# Binding an exposed strand and its neighboring helices in peptidase S14

An exposed β-strand poses a chemical problem for a binder. Its backbone needs hydrogen-bond partners, nearby hydrocarbon side chains need cover, and any charged group that loses its water needs something in return. Our target, peptidase S14 from Alphaproteobacteria, presents such a strand beside a glycine-containing loop and a helical surface of mixed polarity.

Target sequence: MVVELSTLGGDPEVARMMGEDIRFHSELSAERRFVFLGKAAIYSAGATFMSFFARGNRYLTRGTRLMIHERKLCKTLEINGPLTTCIASVKATLHEIEHSIAIQNEGFENLIAGSSVTMDEVLRRAPENWYLEAQEAKTLGLIEGVI

Starting minibinder, 72 residues: GRIRIVEATVQVVDDPDDVQTLRIYVIDRGNEERFRELIDLAIRLARGFIRFAAAHAGPGRPVRVEMEVRRQ

Folding the sequences together gives this model.
């Protein structure tokens, strides 16, 4: 199966769901190849989806840009009510943030596995929006080839 | 049979300002049960992509999903 994608981004949780379908079926059907082909732009959650394909099965066209960025959270927390309710609300928010960081780190690990990019480098560059040309992505080992 | 890609079905489906395009090519090598599994997966990916793109694109922005199935 060849999956051709162009995207400026989308829902990161749906991207993971789609990616898990790819990974799951890749593991069930060793003789089937699941190939990712990025065209024009593979931004944000699109790069997360790509990371669920085996590194050796990832391709970008010559003009394609890859962009990796840190997830953002925008949340207003109102602390107003019984003392134990206030504590629970703050803890729930903290757990949500911790969970989001863990998921983001798993996505980064999937993306860089088998490449020359370290987690330290991804964590440093992602907050500034890390744009990569197709050849740069190949040179770093994030993809197998440029078409 | 053999799996073949029909050249005439390649379309330019992107608008640089509205890039949200998914295209899936399923190439069958004669195992009917595994072929059906791949088609079911492709349909799930297409439905997922519509939801994925909806969070980013407002109403009226094009989201394009294409599926091409080759069987030999």

All structures and binding effects described here are computed estimates, and only experiments could confirm them.

The binder's second strand pairs with the target's strand at V2, E4 and S6. Its first helix lies across the target's helical residues V14, M18, D21, I22 and H25 and reaches the loop from L8 to D11. Substitutions always refer to the binder. Each design is built on, and compared with, the best sequence so far, which we call the reference.

## 1. G48A

G48A is predicted to be tolerated, ranking about level with the starting design. The glycine, in the binder's helix, only grazes target V14, M17 and M18, whereas alanine sets a methyl group against M18. Nearby, binder L45 loses contact with target I22 and F49, which may offset the added packing. The reference keeps glycine.

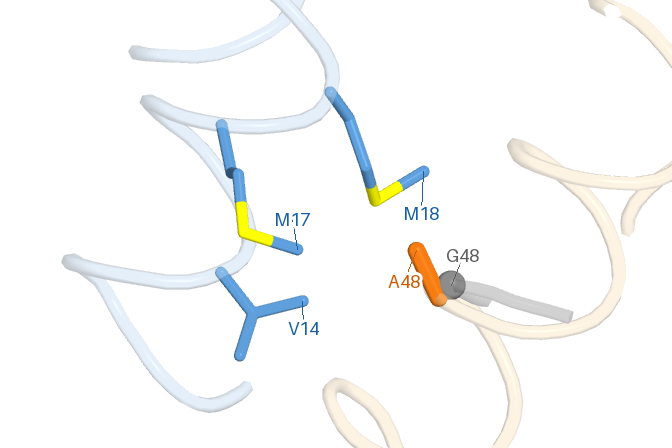
G48A beside target V14, M17 and M18, with the old side chain in gray, the new one in orange and target residues in blue. Each close-up shows one of several predicted models, with close polar atoms joined by dashes; the discussion ignores those that don't recur across predictions.

## 2. L45W

With L45W, predicted affinity falls. Leucine at this helical position fits against a hydrophobic patch made of target M18, I22 and F49. The tryptophan variant yields no reliable binding geometry, so we cannot inspect its contacts, but the rigid indole is plausibly too large for the space. Leucine stays.

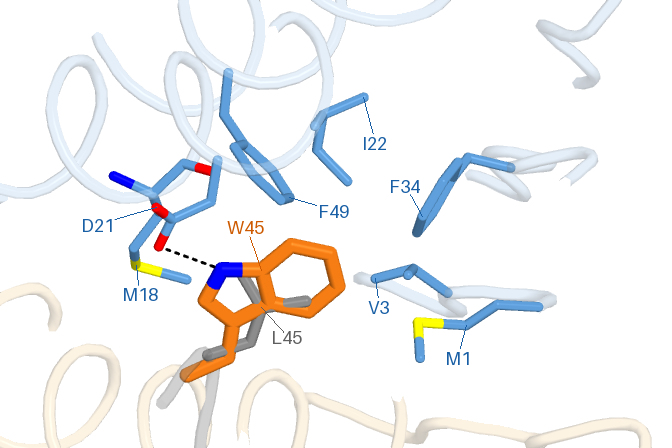
L45W with the surrounding target residues, including M18, I22 and F49.

## 3. Y25W and F49G

Together, Y25W and F49G leave the ranking essentially unchanged. On the binder's strand, tryptophan reproduces what tyrosine does: it pairs with the backbone of target V2, rests on V2 and E4, and hydrogen-bonds to E4. In the helix, glycine gives up the phenylalanine's hold on target L5 and most of its contact with M18.

Binder L22 now reaches L5 and may compensate, although the two substitutions cannot be judged separately. Neither is kept.

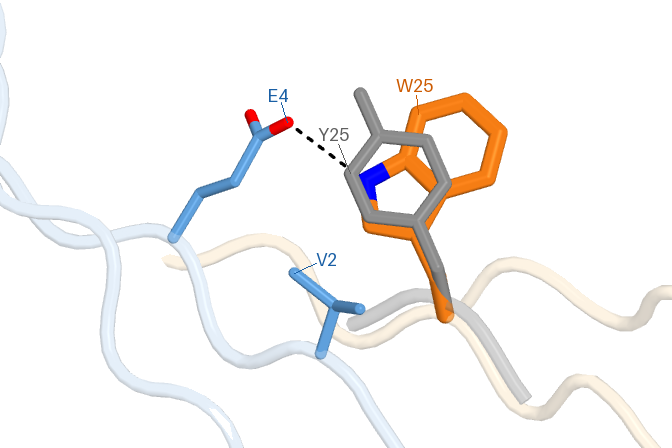
Y25W next to target V2 and E4.

## 4. I27Q

I27Q has no appreciable effect in silico. The isoleucine lies on the binder's strand and only brushes target R32, and glutamine finds no lasting partner. A position so peripheral probably has little to gain or lose from a change in polarity. The reference is unchanged.

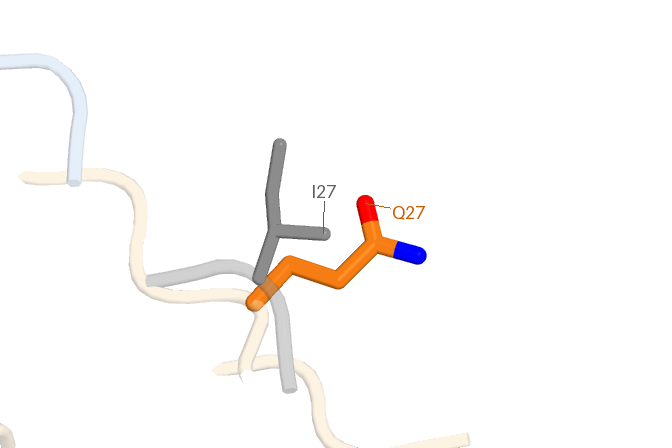
I27Q, with no target residue near enough to be drawn.

## 5. R23Y and I27T

The combination of R23Y and I27T scores below the reference and is dropped. Binder R23 normally pairs with the backbone of target E4 and lays its side chain along that glutamate, but this variant cannot be placed on the target with confidence.

Since position 27 accepts glutamine, suspicion falls on the loss of a flexible, positive residue beside acidic E4. That remains an inference, because threonine could also contribute.

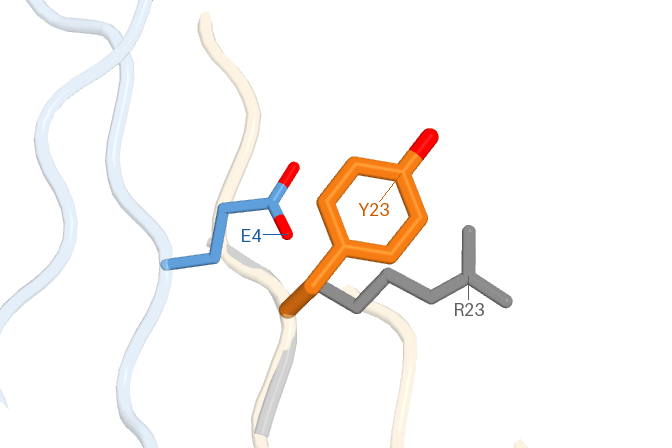
R23Y beside target E4.

## 6. V19N

V19N ranks alongside the reference. Valine, on the binder's strand, leans on target L8. Asparagine preserves that contact, adds a hydrogen bond to target S6 and comes with backbone pairing to T7 and L8. Polar groups must shed water to form such bonds, which may explain why a richer network brings no predicted gain. Valine is retained.

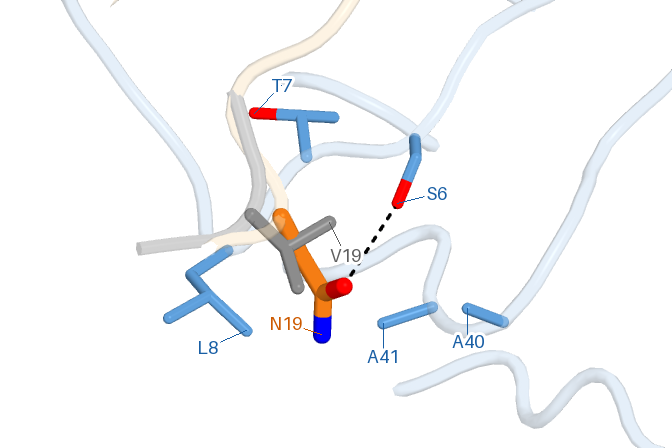
V19N near target S6, T7 and L8.

## 7. F49Y

F49Y is predicted to be damaging. The binder's phenylalanine sits against target L5 and M18, and adding a single hydroxyl leaves the complex without a trustworthy model. One possible reason is that this nonpolar spot accommodates a polar tip poorly. The starting sequence remains the reference.

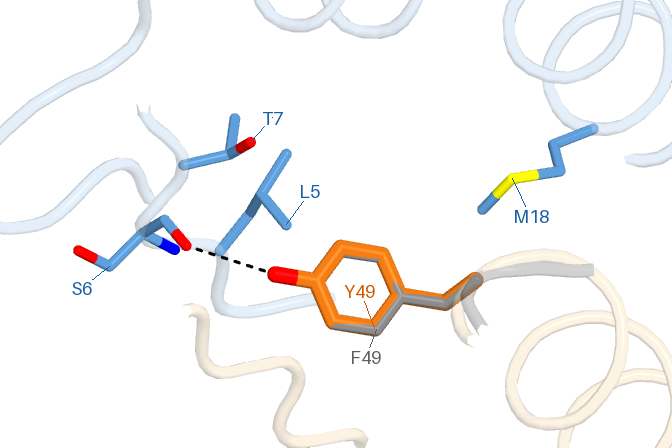
F49Y among target L5, S6, T7 and M18.

## 8. Q20L

With Q20L, predicted affinity rises sharply. Glutamine on the binder's strand hydrogen-bonds to target T7 and the backbone of G9, while leucine retains only the packing against T7.

The contacts also shift elsewhere. Binder L22, I24 and H56 gain target L5, V3 and L8, respectively. Meanwhile binder Y25 loses its hydrogen bond to target E4, binder L45 leaves target F49, and binder F49 leaves target M18. Closer nonpolar packing along the strand may account for the gain, though the local contacts alone do not. This design becomes the reference.

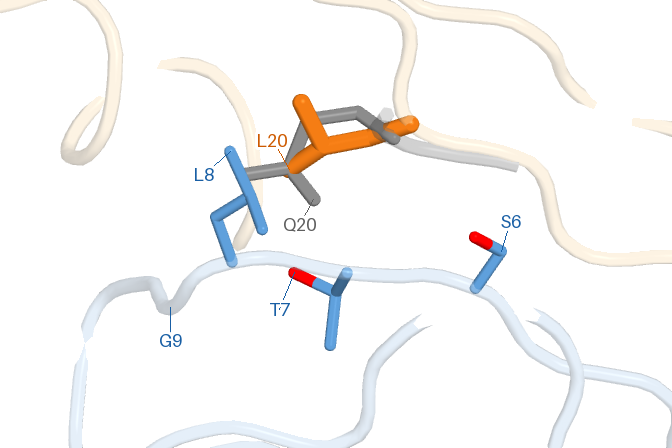
Q20L beside target S6, T7, L8 and G9.

## 9. L45A and H56Q

Pairing L45A with H56Q ranks far lower than the reference. In the reference helix, L45 covers target M18 and I22, and H56 touches the loop at target L8. The variant has no dependable bound arrangement.

Alanine would probably leave the hydrophobic patch underfilled. Along with the tryptophan result, this suggests a preference for a medium-sized side chain at 45, but H56Q may share the blame. Both are discarded.

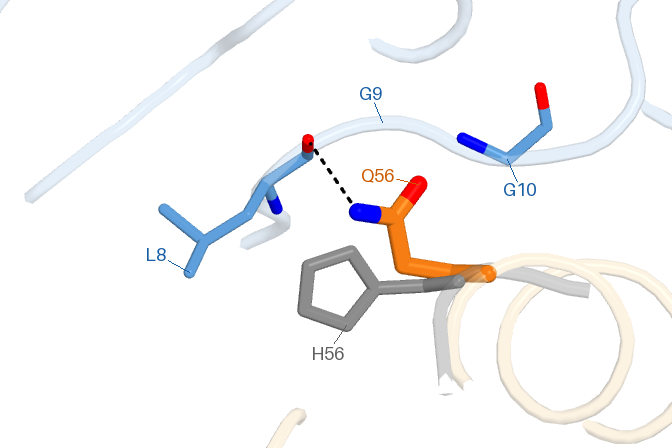
H56Q near target L8, G9 and G10.

## 10. I24T

I24T is tolerated in the prediction, with no clear change in rank. Isoleucine on the binder's strand contacts target M1 and V3, and the smaller threonine holds only M1. Binder L22 picks up V3, and binder Y25 regains its hydrogen bond to target E4. Threonine's β-branched shape also suits a strand, which may help. The reference keeps isoleucine.

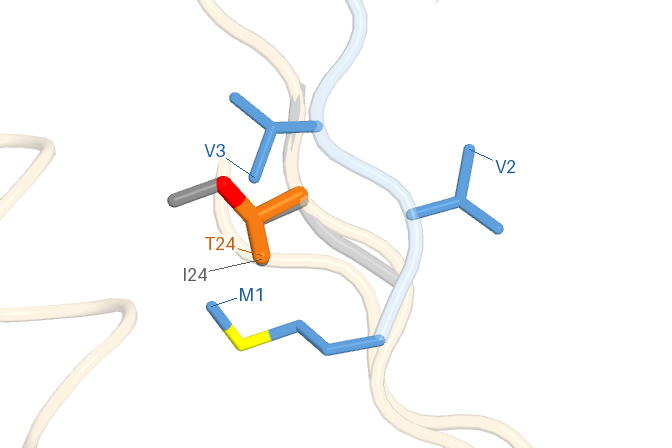
I24T against target M1, V2 and V3.

## 11. F52M

F52M outperforms the reference in silico. This helical position sits where the target's loop meets its helices. Phenylalanine contacts target T7, G9, G10, D11, V14, A15 and A45, and its backbone hydrogen-bonds to that of D11.

Methionine keeps all of these except G9 and also reaches target M18. A flexible, unbranched chain probably follows this recess better than a flat ring while remaining nonpolar. M52 joins L20 in the new reference.

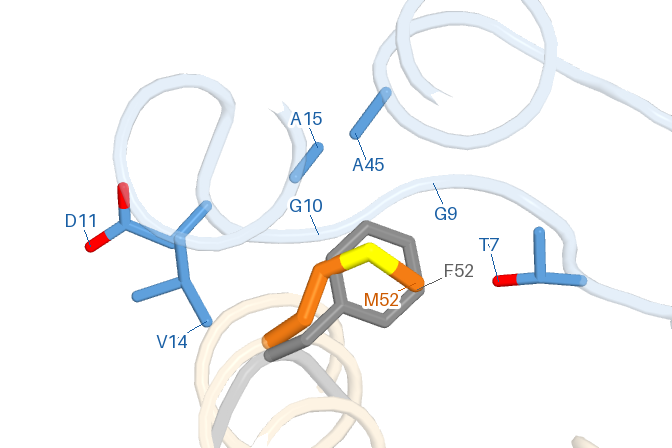
F52M amid target T7, G9, G10, D11, V14, A15 and A45.

## 12. F49Y

On the updated reference, F49Y ranks lower. This time there is a structure to examine: tyrosine still touches target L5 and hydrogen-bonds to the backbone of S6. However, binder M52 loses target M18, and binder R23 no longer lies against target E4. The new bond appears to be a poor trade for the disturbed packing, and phenylalanine stays.

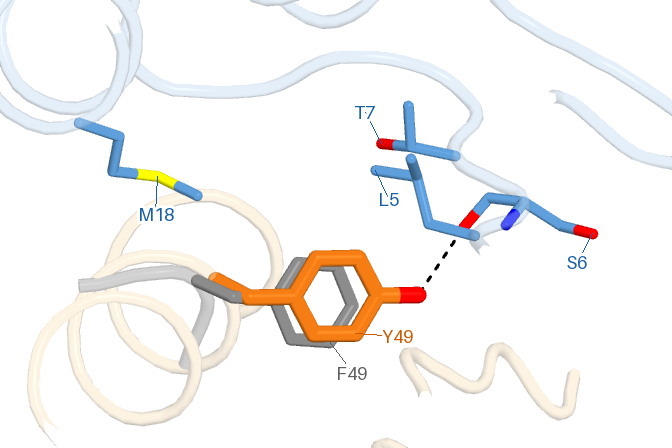
F49Y with target L5, S6, T7 and M18.

## 13. L20Q and R34L

L20Q with R34L is predicted to be advantageous. The restored glutamine hydrogen-bonds to target T7 and the backbones of L8 and G9, and it packs against T7 and L8, where leucine touched only T7. In the binder's helix, R34 had placed a positive charge near target R32. Leucine removes that charge and settles against target E31 and R32.

Relief of repulsion is an attractive explanation, especially as Q20L was strongly favored earlier, but the two contributions are not separated here. Both are carried forward, so the reference now holds Q20, L34 and M52.

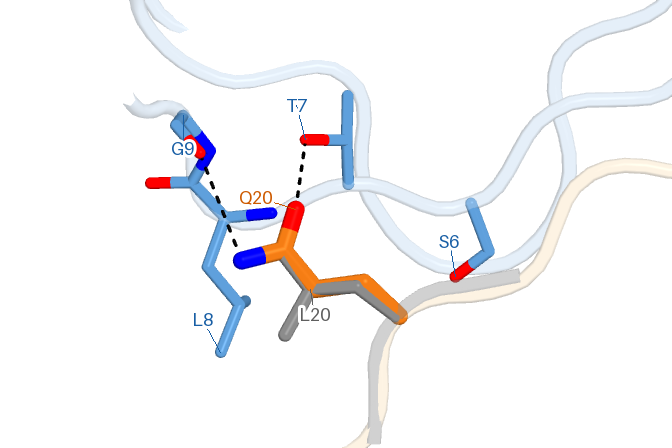
L20Q next to target S6, T7, L8 and G9.

## 14. F49R and R51E

Predicted affinity falls steeply with F49R and R51E. Arginine at 49 keeps contact with target L5 and hydrogen-bonds to T7 and the backbone of S6. Glutamate at 51 rests on target V14, as the original arginine did. Binder M52 loses target M18, and binder Q20 loses its bond to target G9.

As with tyrosine, a polar group at 49 seems to unsettle its neighbors. The charge reversal at 51, not far along the helix from the binder's contacts with acidic target D11, could also be costly. Neither is adopted.

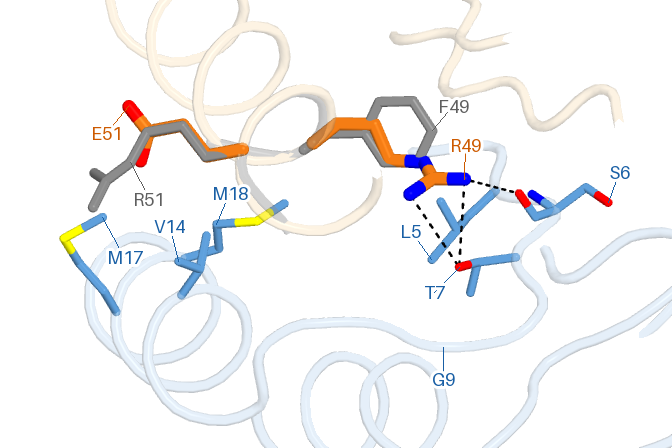
F49R and R51E with nearby target residues, including L5, S6, T7, V14 and M18.

## 15. R44S

R44S makes little difference to the ranking. Arginine in the binder's helix forms a salt bridge with target D21, which serine can hardly reach. The bridge evidently adds little to predicted affinity, perhaps because water solvates these charges nearly as well as they satisfy each other. The reference retains arginine.

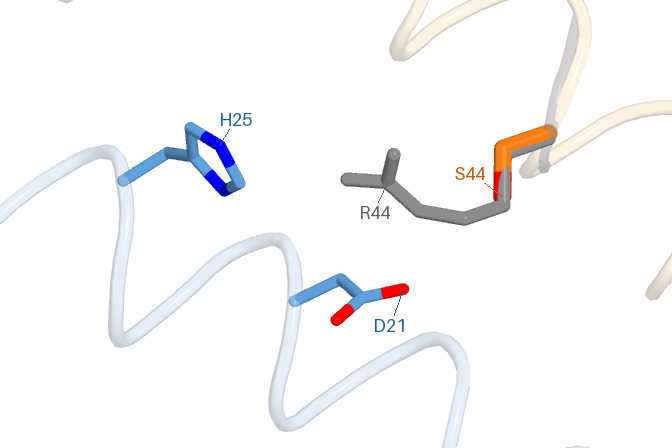
R44S near target D21 and H25.

## 16. Q20L and E37M

Q20L combined with E37M underperforms in silico and is set aside. Leucine gives up the glutamine's hydrogen bonds to target T7, L8 and G9 and keeps only the packing on T7. In the helix, methionine exchanges the glutamate's salt bridge with target R32 for contact with H25. Binder Y25 also loses its packing against target E4.

Either substitution could be responsible. We can say only that the earlier predicted benefit of Q20L does not guarantee a gain in a different sequence.

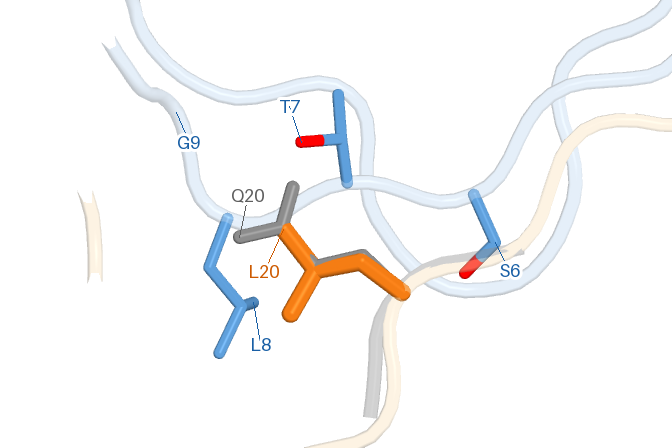
Q20L with target S6, T7, L8 and G9.

## 17. M52R

M52R is predicted to be severely damaging. Arginine preserves many of methionine's contacts and adds hydrogen bonds to target T7 and the backbone of G9, but it loses target M18 and A45. Binder Q20 also loses its bonds to the backbones of target L8 and G9.

The likely cost is a charge forced into a recess that suits nonpolar groups, where it also competes with Q20 for the loop. Methionine stays.

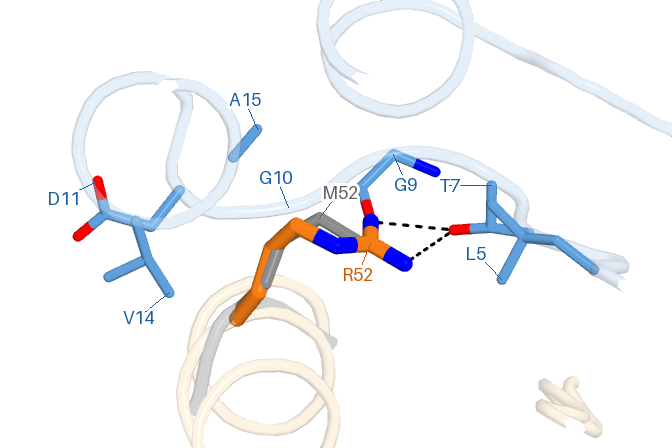
M52R among target residues including T7, G9, G10, D11, V14 and A15.

## 18. E37F

E37F scores below the reference. Phenylalanine replaces the salt bridge to target R32 with packing against H25 and R32, while binder L34 loses contact with target E31. These contacts leave open whether the missing charge or the added bulk matters more. Glutamate is kept.

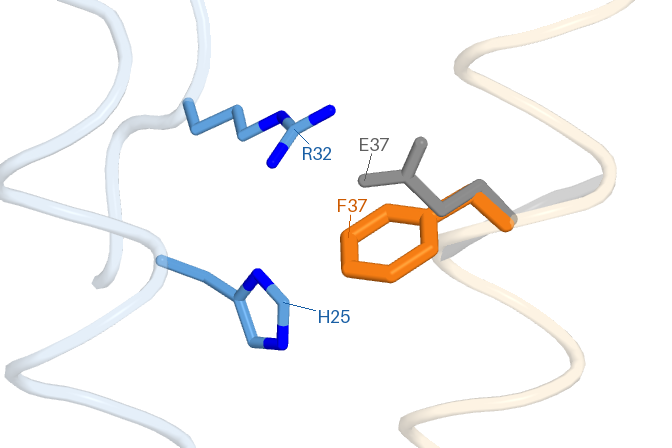
E37F beside target H25 and R32.

## 19. E37A

E37A is predicted to be tolerated, ranking about the same as the reference. Alanine loses the salt bridge to target R32 and makes no persistent contact in its place. The bridge therefore looks dispensable, which points to bulk near target H25 as the trouble with phenylalanine, and possibly with methionine too. The reference is unchanged.

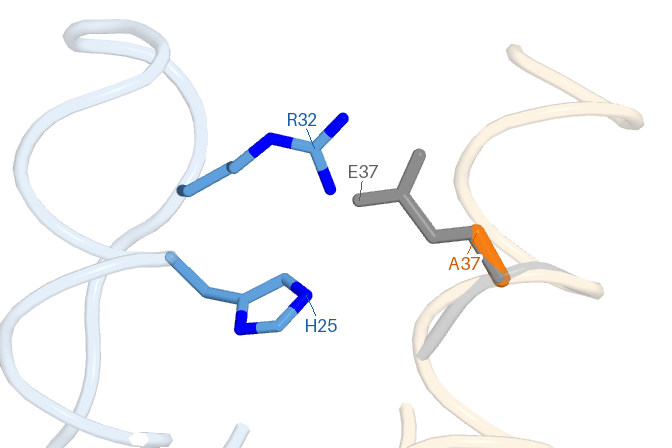
E37A beside target H25 and R32.

## The resulting binder

Design 13 is the best overall. It ranks far above the starting design and has a confidently predicted interface. Because position 20 returns to glutamine, it differs from the start only by R34L and F52M.

Final sequence: GRIRIVEATVQVVDDPDDVQTLRIYVIDRGNEELFRELIDLAIRLARGFIRMAAAHAGPGRPVRVEMEVRRQ

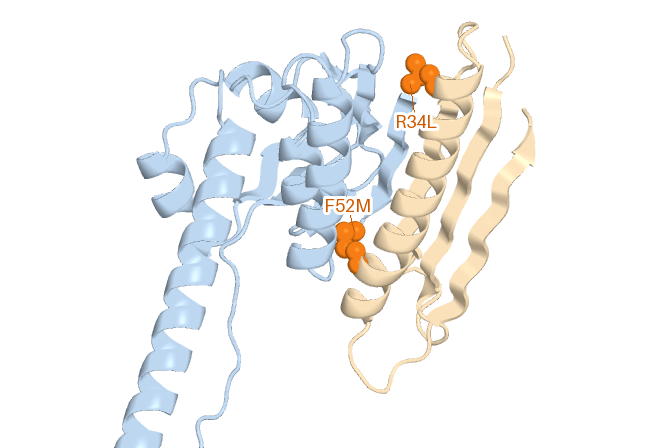
The whole final complex, with the target in pale blue, the binder in pale orange and the side chains that differ from the start as orange spheres.

## What this target wants from a binder

The predictions favor a paired strand supported by a helix with well-fitted nonpolar side chains. Binder T21, R23 and Y25 supply backbone hydrogen bonds to target S6, E4 and V2, and binder L22 and I24 cover target L5, M1 and V3. Arginine at 23 complements E4 and seems worth keeping. At position 20, both glutamine and leucine appear in improved designs, so the choice may depend on the surrounding sequence.

In the helix, the models favor methionine at 52, in the recess by target V14, A15 and M18, and leucine at 45, over target M18 and I22. Phenylalanine at 49 fares better than the polar replacements, although glycine is tolerated alongside Y25W. Binder L38 and L41 cover target M1 and F34 but are never varied. Near target R32, a neutral leucine at 34 appears preferable to another positive charge, though it is tested only together with L20Q.

The predictions argue against a charge at 52, polar tips at 49, tryptophan and probably alanine at 45, and large hydrophobic groups at 37. The salt bridges from binder E37 and R44 can each be removed with little computed effect, and extra hydrogen bonds at 19, 49 or 52 bring no gain. On this surface, the predictions favor preserving the nonpolar fit over adding polar contacts.